The target is YbaK, a bacterial Cys-tRNA(Pro)/Cys-tRNA(Cys) deacylase, which removes cysteine from transfer RNA. Its binding site combines an exposed strand edge with a neighbouring, largely hydrophobic patch.

Target sequence: MGAKALGVDEHEVIKTLVMEDERKAPLIILMHGDREVSTKNLARFLGVKTVHPCDPKIAEKYTGYKVGGTSPFGTKKTMPIYMEETIAALPRILINAGSRGLLAEMPPSELIRVLHPISVKVGVSP

The starting design is an 86-residue minibinder: MEPVWEAYYNGKLIVKFYSESDDEEDAVLYFLAQFFPPPKKEEFKLFKKSDKPKKVEFTNVIKFISKLVEKRKKEGKLKNPKDLLK

A model of the two together, with the target as the first chain:
Amino acid sequence: MGAKALGVDEHEVIKTLVMEDERKAPLIILMHGDREVSTKNLARFLGVKTVHPCDPKIAEKYTGYKVGGTSPFGTKKTMPIYMEETIAALPRILINAGSRGLLAEMPPSELIRVLHPISVKVGVSP
Amino acid sequence: MEPVWEAYYNGKLIVKFYSESDDEEDAVLYFLAQFFPPPKKEEFKLFKKSDKPKKVEFTNVIKFISKLVEKRKKEGKLKNPKDLLK
């Protein structure tokens, strides 16, 4: 996490998490850096039995990015993208741009315009 | 920390990039290609912490994508340039 190095709120740094359901169907969930994903609530929203993080090697295969550089933009495989609803209310976000240590800062409206994520409410405090 | 690149679209700042190095230009251009369909002419401004902004026209993104397409065609993996933007 680069939040302290940049002097920004970790809440504005967005994690890109590659997940899969019990059928191995992949998806992306975008979450605040200071929140965790409730996999129970996410599975309920999706209407699936379980959701869990992808194995790192599988996530690299799907996204085309190396671990630590995962971006939701320009992935090799098209996957549904879900986004924690409170991200849309931020004045700006920082998100990985596809290489370790490379962060893009933008208003969330630009992310929404490009990626058309589905809003969810699955973030929990650690 | 200061941004390494700033990208402008039609004169409006849309994305700032932060990195520990300034050798990530290919990654930056690939990222920007997700925001702008070719073939619009646009002016990108790039600058380093201690330098004046570099002016990057949108054609640089197209040129980069063309080079990547050429490489993948030689490897037998790509038929259509738009496959890189899917």

The binder's second strand pairs with the target strand running from L102 to M106, while its first helix lies against the target's F73, G74 and nearby residues. All structures here are computed, and each change in binding reflects a structure prediction model's judgement of the interface, not a measurement. Mutations are always in the binder. Each mutant is built on and compared with the baseline, the best design so far.

## Mutant 1

Problem: What happens with A7L in the first strand, Y18H in the second and L78Q in a loop?

Solution: Predicted affinity falls, and the baseline stays. The binder's Y18 normally packs against target L6 and L94, pairs backbones with L103 and hydrogen-bonds to E105. Binder A7 and L78 have no lasting target contact. The model cannot place this mutant reliably, so the cause is unclear.

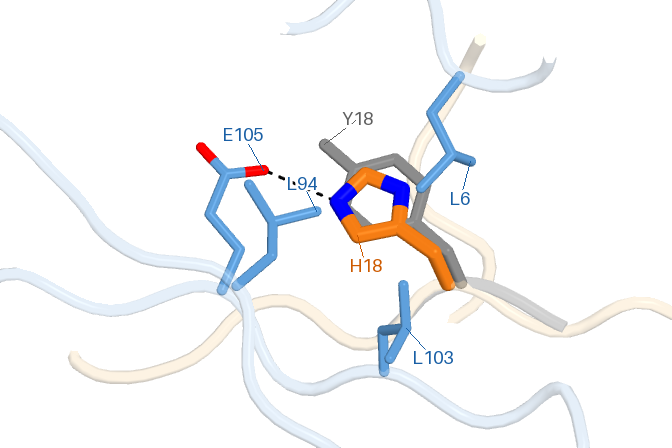
Y18H beside target L6, L94, L103 and E105, with the old side chain gray, the new one orange and the target blue. Only one of the repeated predictions is pictured each time, with dashes for its possible hydrogen bonds; the description keeps to bonds found in a majority of the models.

## Mutant 2

Problem: How does the binder fare with Y18F, the loop mutation E20A and F31Y in the first helix?

Solution: It is much less likely to bind, by the model, and has no dependable placement. Y18F removes a hydroxyl that can bond to target E105, while F31Y adds one among target F73, A97, A104 and M106. Either could be costly. Binder E20 only grazes target G101. The baseline stands.

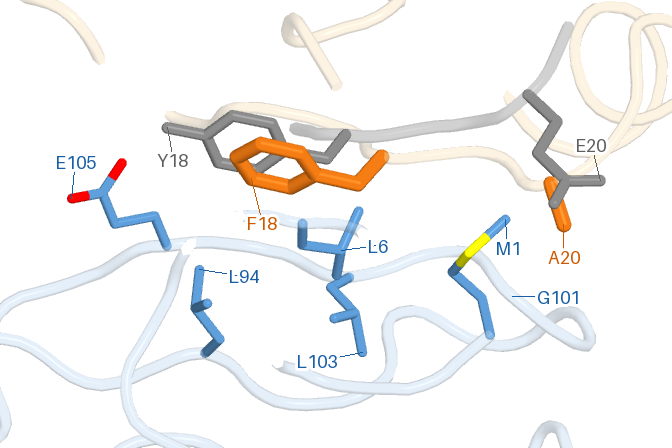
Y18F and E20A near target L6, L94, G101 and E105.

## Mutant 3

Problem: What follows from I14L and Y18T in the second strand, together with F31V?

Solution: Predicted affinity falls sharply, leaving the baseline unchanged. Binder I14 is marginal to the interface, but Y18 and F31 each reach several target residues. No reliable complex emerges, plausibly because threonine and valine are too short to replace those rings.

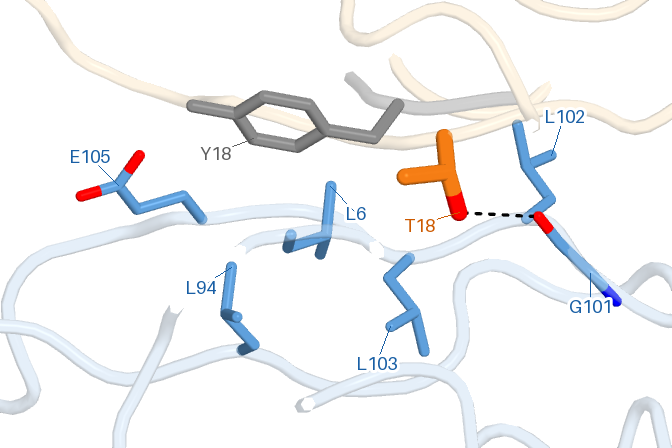
Y18T with target L6, L94, L103 and E105.

## Mutant 4

Problem: What does Y18H do when paired with F35I in the first helix?

Solution: Predicted affinity is about level, so the baseline is kept. Binder H18 loses target L94 but still packs on L6 and bonds to L103 and E105. Binder I35 keeps target F73 and V114, gives up M106 and E110, and gains a backbone hydrogen bond to R113. A smaller hydrophobic residue seems acceptable here.

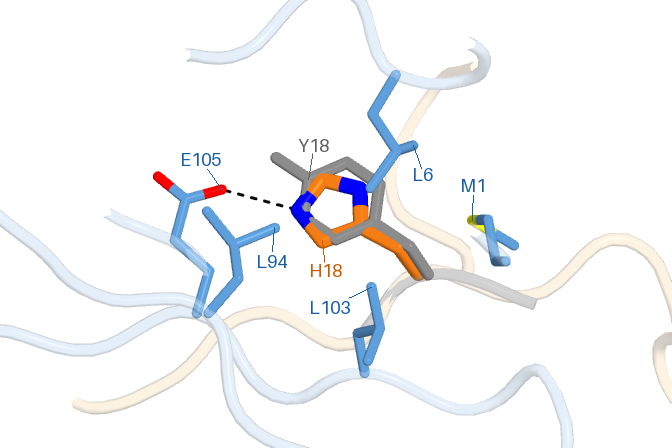
Y18H among target M1, L6, L94, L103 and E105.

## Mutant 5

Problem: And if Y18H comes with Q34S, also in the first helix?

Solution: The mutant is about as likely to bind, by the model, and the baseline remains. Binder H18 no longer packs on target L6 or L94, yet keeps both hydrogen bonds. Binder S34 retains target F73 and loses G74. The lost packing may be dispensable, or the mutations may offset each other.

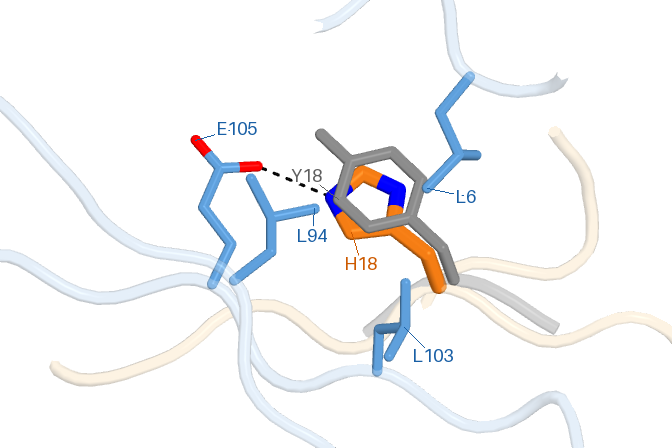
Y18H facing target L6, L94, L103 and E105.

## Mutant 6

Problem: What comes of two amides, Y18N in the strand and E24Q in the first helix?

Solution: Predicted affinity falls, and neither is adopted. Binder Q24 hydrogen-bonds to target S99 just as glutamate does. Binder N18 keeps only the backbone pairing with target L103, losing its packing and its bond to E105. Asparagine is polar but probably too short.

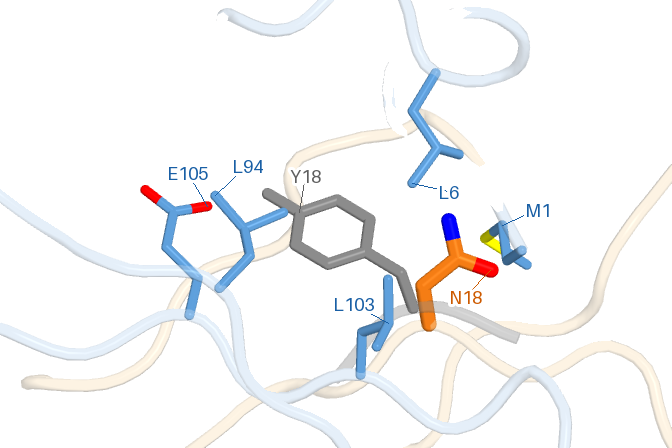
Y18N near target L6, L94, L103 and E105.

## Mutant 7

Problem: How do Y18M and the loop mutation E20V affect the binder?

Solution: By the model it is far less likely to bind, so the baseline holds. Its position on the target is uncertain. Methionine is long but cannot replace tyrosine's hydrogen bond to target E105, and valine may disturb the binder loop beside target G101.

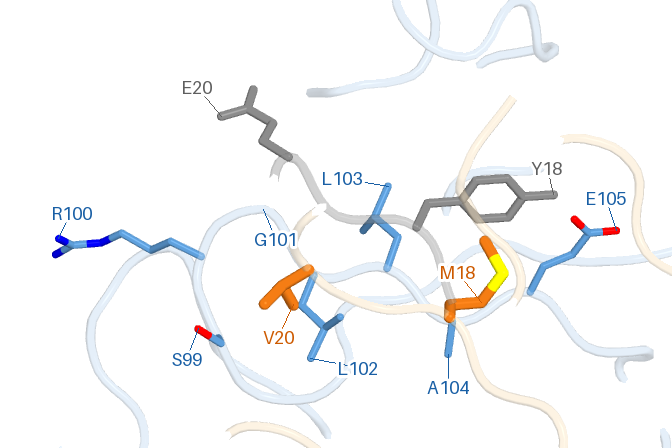
Y18M and E20V, laid onto the baseline pose, with target G101, L103 and E105.

## Mutant 8

Problem: What is the effect of V28I, Q34R and F35E, all in the first helix?

Solution: Predicted affinity falls, and all are discarded. Binder I28 still packs on target L102, and R34 trades packing for a hydrogen bond to target G74's backbone. Binder E35 keeps only target F73, losing M106, E110 and V114. Binder Y30 also loses target G74, and binder F31 loses target A104. A charge on this hydrophobic patch may unseat the helix.

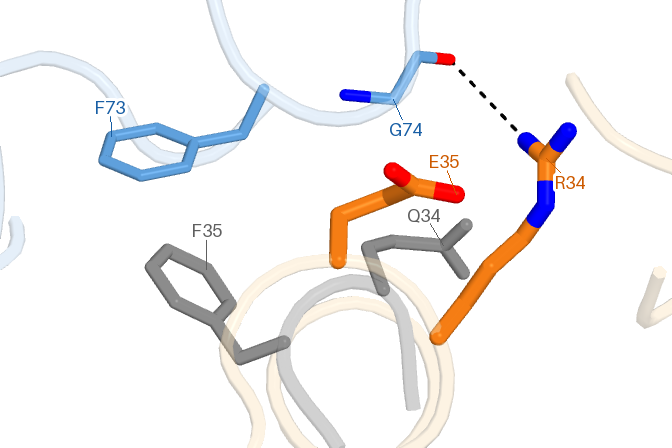
F35E and Q34R by target F73 and G74, with the old binder laid onto the new pose.

## Mutant 9

Problem: What happens with V15P in the second strand, plus E20D and F35D?

Solution: Predicted affinity falls steeply, with no trustworthy complex, and the baseline stays. Binder V15 packs on target A104, and proline could distort the strand just before it pairs with the target. Aspartate at binder position 35 would bring charge near hydrophobic target V114 and acidic E110.

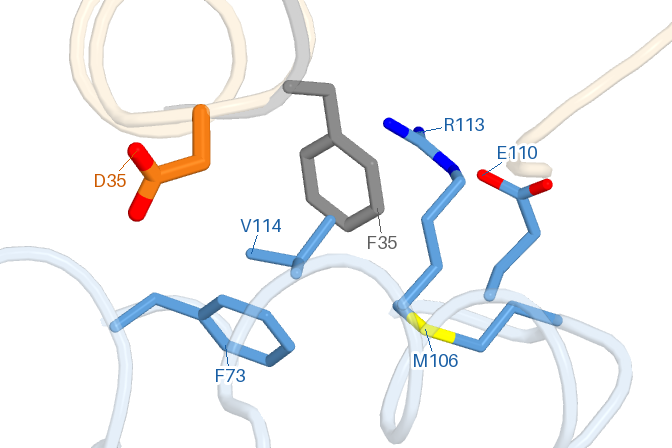
F35D with target F73, M106, E110, R113 and V114.

## Mutant 10

Problem: How does the binder respond to K16I in the second strand and F31I in the first helix?

Solution: It becomes much less likely to bind, by the model, and the baseline is retained. Binder K16 pairs backbones with target E105 and lies against it, so isoleucine removes a positive charge beside an acid. F31I removes a broad ring. Without a reliable complex, these remain possible causes.

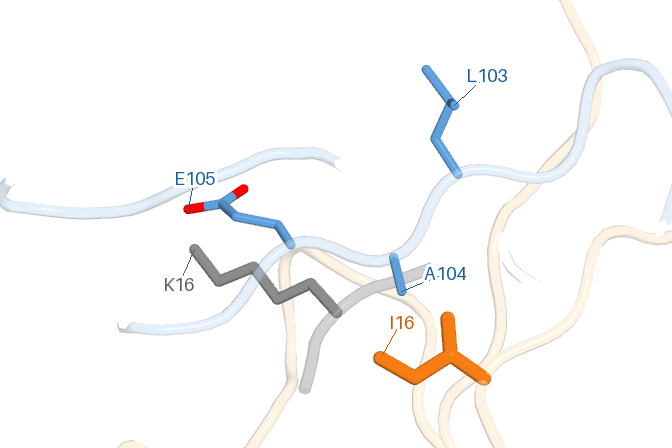
K16I, laid onto the baseline pose, beside target L103, A104 and E105.

## Mutant 11

Problem: What do I14T and V15E, neighbours in the second strand, do?

Solution: Predicted affinity falls a long way, and neither carries forward. The model finds no convincing placement. Binder I14 only brushes target E105, M106 and P107, whereas binder V15 rests on target A104. Burying glutamate against that methyl group is a plausible penalty.

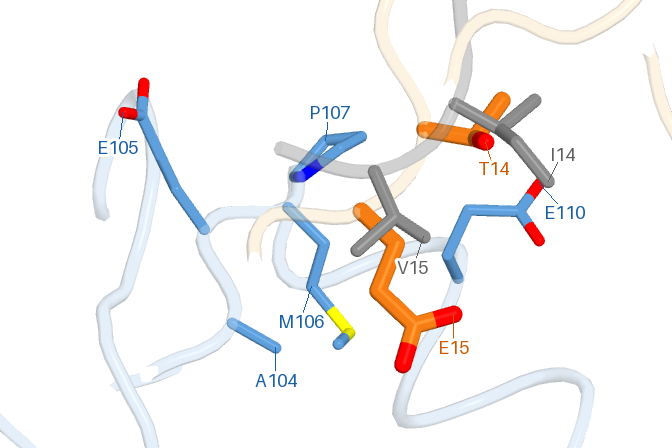
V15E and I14T, laid onto the baseline pose, near target A104, M106 and E110.

## Mutant 12

Problem: What if three aromatic residues become aliphatic, through F17I and Y18L in the strand and F31L in the helix?

Solution: The mutant is less likely to bind, by the model, so the baseline stands. Binder I17 keeps target L102 and A104 but loses A97. Binder L18 keeps target L94 and L103 but loses L6 and E105, while binder L31 holds only target F73. Gains elsewhere, including a salt bridge from binder K16 to target E105, do not compensate. Size and shape appear to matter alongside hydrophobicity.

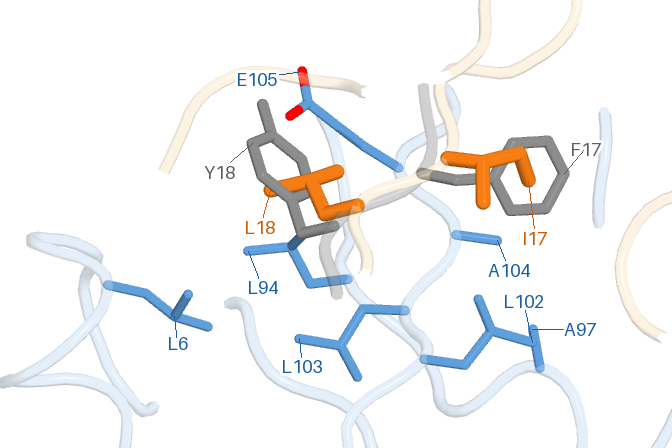
Y18L and F17I with target L6, L94, A97, L102 and E105.

## Mutant 13

Problem: What results from M1T at the binder's amino terminus, combined with Y18V?

Solution: Predicted affinity falls heavily, and the baseline is unchanged. Binder M1 and Y18 both pack on target L6, so shortening them may leave it uncovered. Valine's side chain also cannot hydrogen-bond to target E105. The complex is too uncertain to confirm either idea.

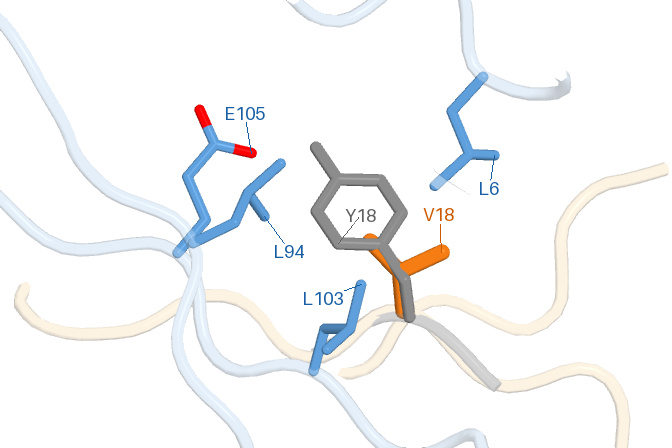
Y18V near target L6, L94, L103 and E105.

## Mutant 14

Problem: How does V15T in the second strand fare alongside F31I?

Solution: The pair is far less likely to bind, by the model, and is dropped. Binder V15 and F31 both touch target A104. Threonine adds polarity there and isoleucine shortens the reach, which may explain why no reliable complex forms.

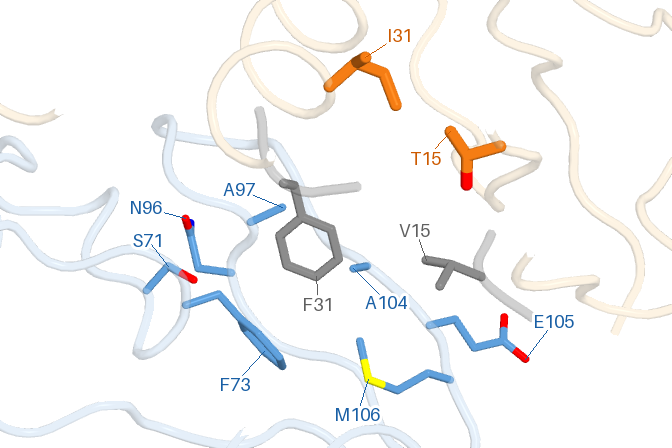
F31I and V15T, laid onto the baseline pose, with target F73, A97, A104 and M106.

## Mutant 15

Problem: What happens with F31Y and F35H, one helical turn apart?

Solution: Predicted affinity falls sharply, so the baseline remains. The binder's two phenylalanines share target F73 and M106. Both replacements keep a ring but add polar atoms, which this patch may bury poorly. The mutant's placement is again uncertain.

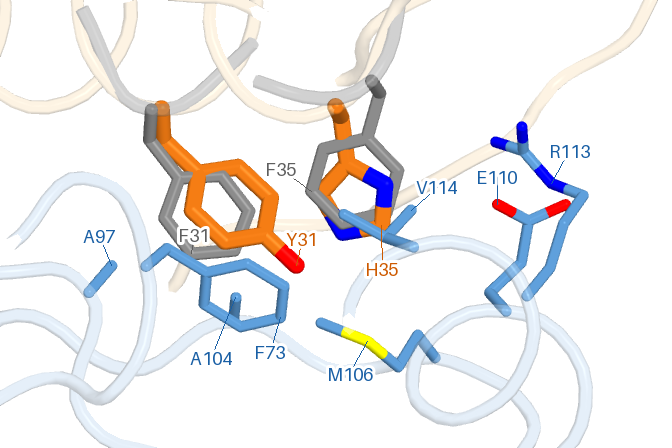
F35H and F31Y among target F73, A97, M106 and V114.

## Mutant 16

Problem: What does F35I do together with E75Y in the second helix?

Solution: Predicted affinity rises, and both mutations enter the baseline. Binder I35 again packs on target F73 and V114, exchanging M106 and E110 for a backbone hydrogen bond to R113. Binder Y75 just reaches target Y65, where glutamate has no steady contact. Binder I14 now packs on target E110, and binder Y18 on target M1. Since F35I makes no net difference alongside Y18H, neither mutation can take sole credit.

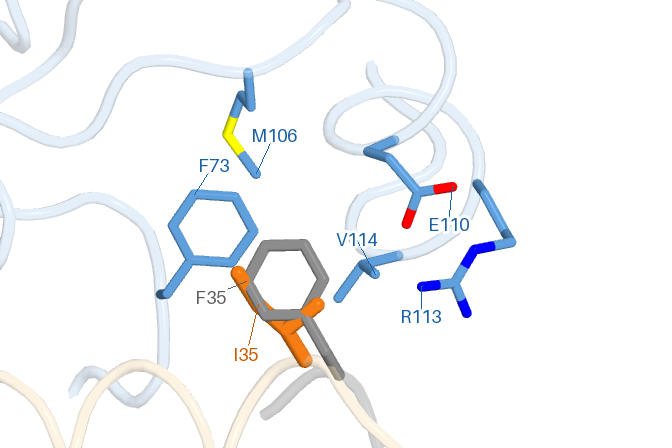
F35I against target F73, M106, E110, R113 and V114.

## Mutant 17

Problem: What follows from Q34S, P53G in the fourth strand and the loop mutation L78Q?

Solution: The mutant is much more likely to bind, by the model, and becomes the baseline with all three mutations. Binder S34 keeps target F73 but loses G74, binder G53 stays off the interface, and binder Q78 only skims target K76. These contacts do not explain so large a gain.

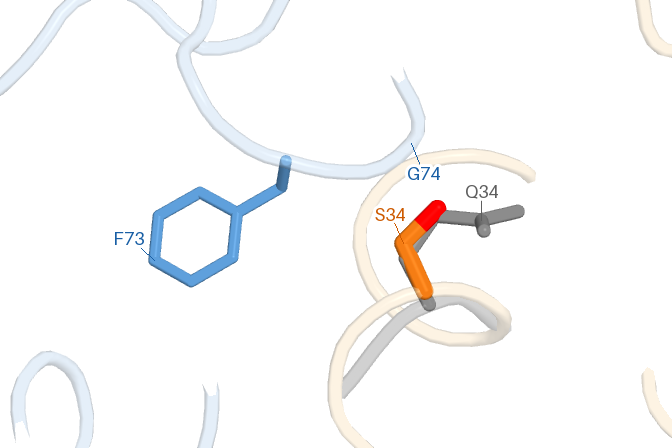
Q34S beside target F73 and G74.

## Mutant 18

Problem: How does this baseline respond to Y18H and the loop mutation K41I?

Solution: Predicted affinity falls steeply, and both are rejected. Binder H18 keeps target M1, L6 and both hydrogen bonds, but loses packing on L94 and E105. Binder I14 loses target E110, while binder E24 gains a bond to target S99. Neither residue at binder position 41 has a steady target contact. Given histidine's earlier neutral results, either the new background or an indirect effect of K41I may be responsible.

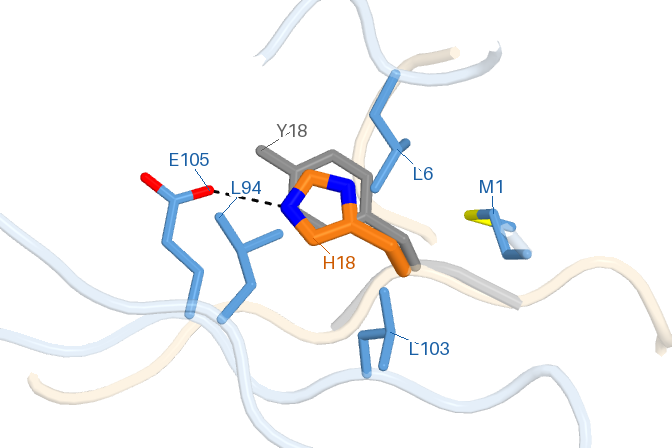
Y18H with target M1, L6, L94, L103 and E105.

## What the target wants

The best design is mutant 17, carrying Q34S, F35I, P53G, E75Y and L78Q. Its interface is confidently modelled, and its predicted affinity is far above that of the start.

Final sequence: MEPVWEAYYNGKLIVKFYSESDDEEDAVLYFLASIFPPPKKEEFKLFKKSDKGKKVEFTNVIKFISKLVEKRKKYGKQKNPKDLLK

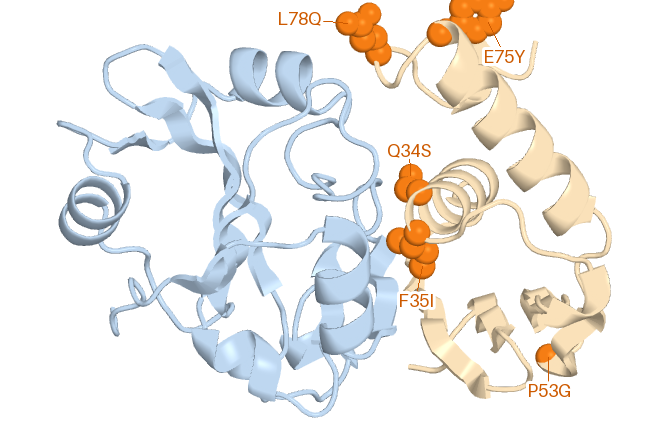
The final complex, with the target pale blue, the binder pale orange and the mutated side chains as orange spheres.

The predictions favor a binder strand that pairs with the target's edge, through binder K16 to target E105 and binder Y18 to target L103. Tyrosine suits binder position 18, apparently because it combines hydrophobic packing with a hydrogen bond to target E105. Histidine is sometimes tolerated, while every other replacement appears only in mutants with lower predicted affinity.

They also favor hydrophobic cover over target F73, A97, L102, A104 and V114. In the binder, that means phenylalanine at 17 and 31, a nonpolar residue such as valine at 28, and isoleucine or phenylalanine at 35. Binder Y30 holds target G74, and a small serine suffices at binder position 34.

Because mutations always come in groups, the cautions are inferences. The predictions argue against shrinking the binder's rings at 17, 18 and 31, putting proline into the pairing strand, or placing polar or charged side chains at binder positions 15, 31 and 35.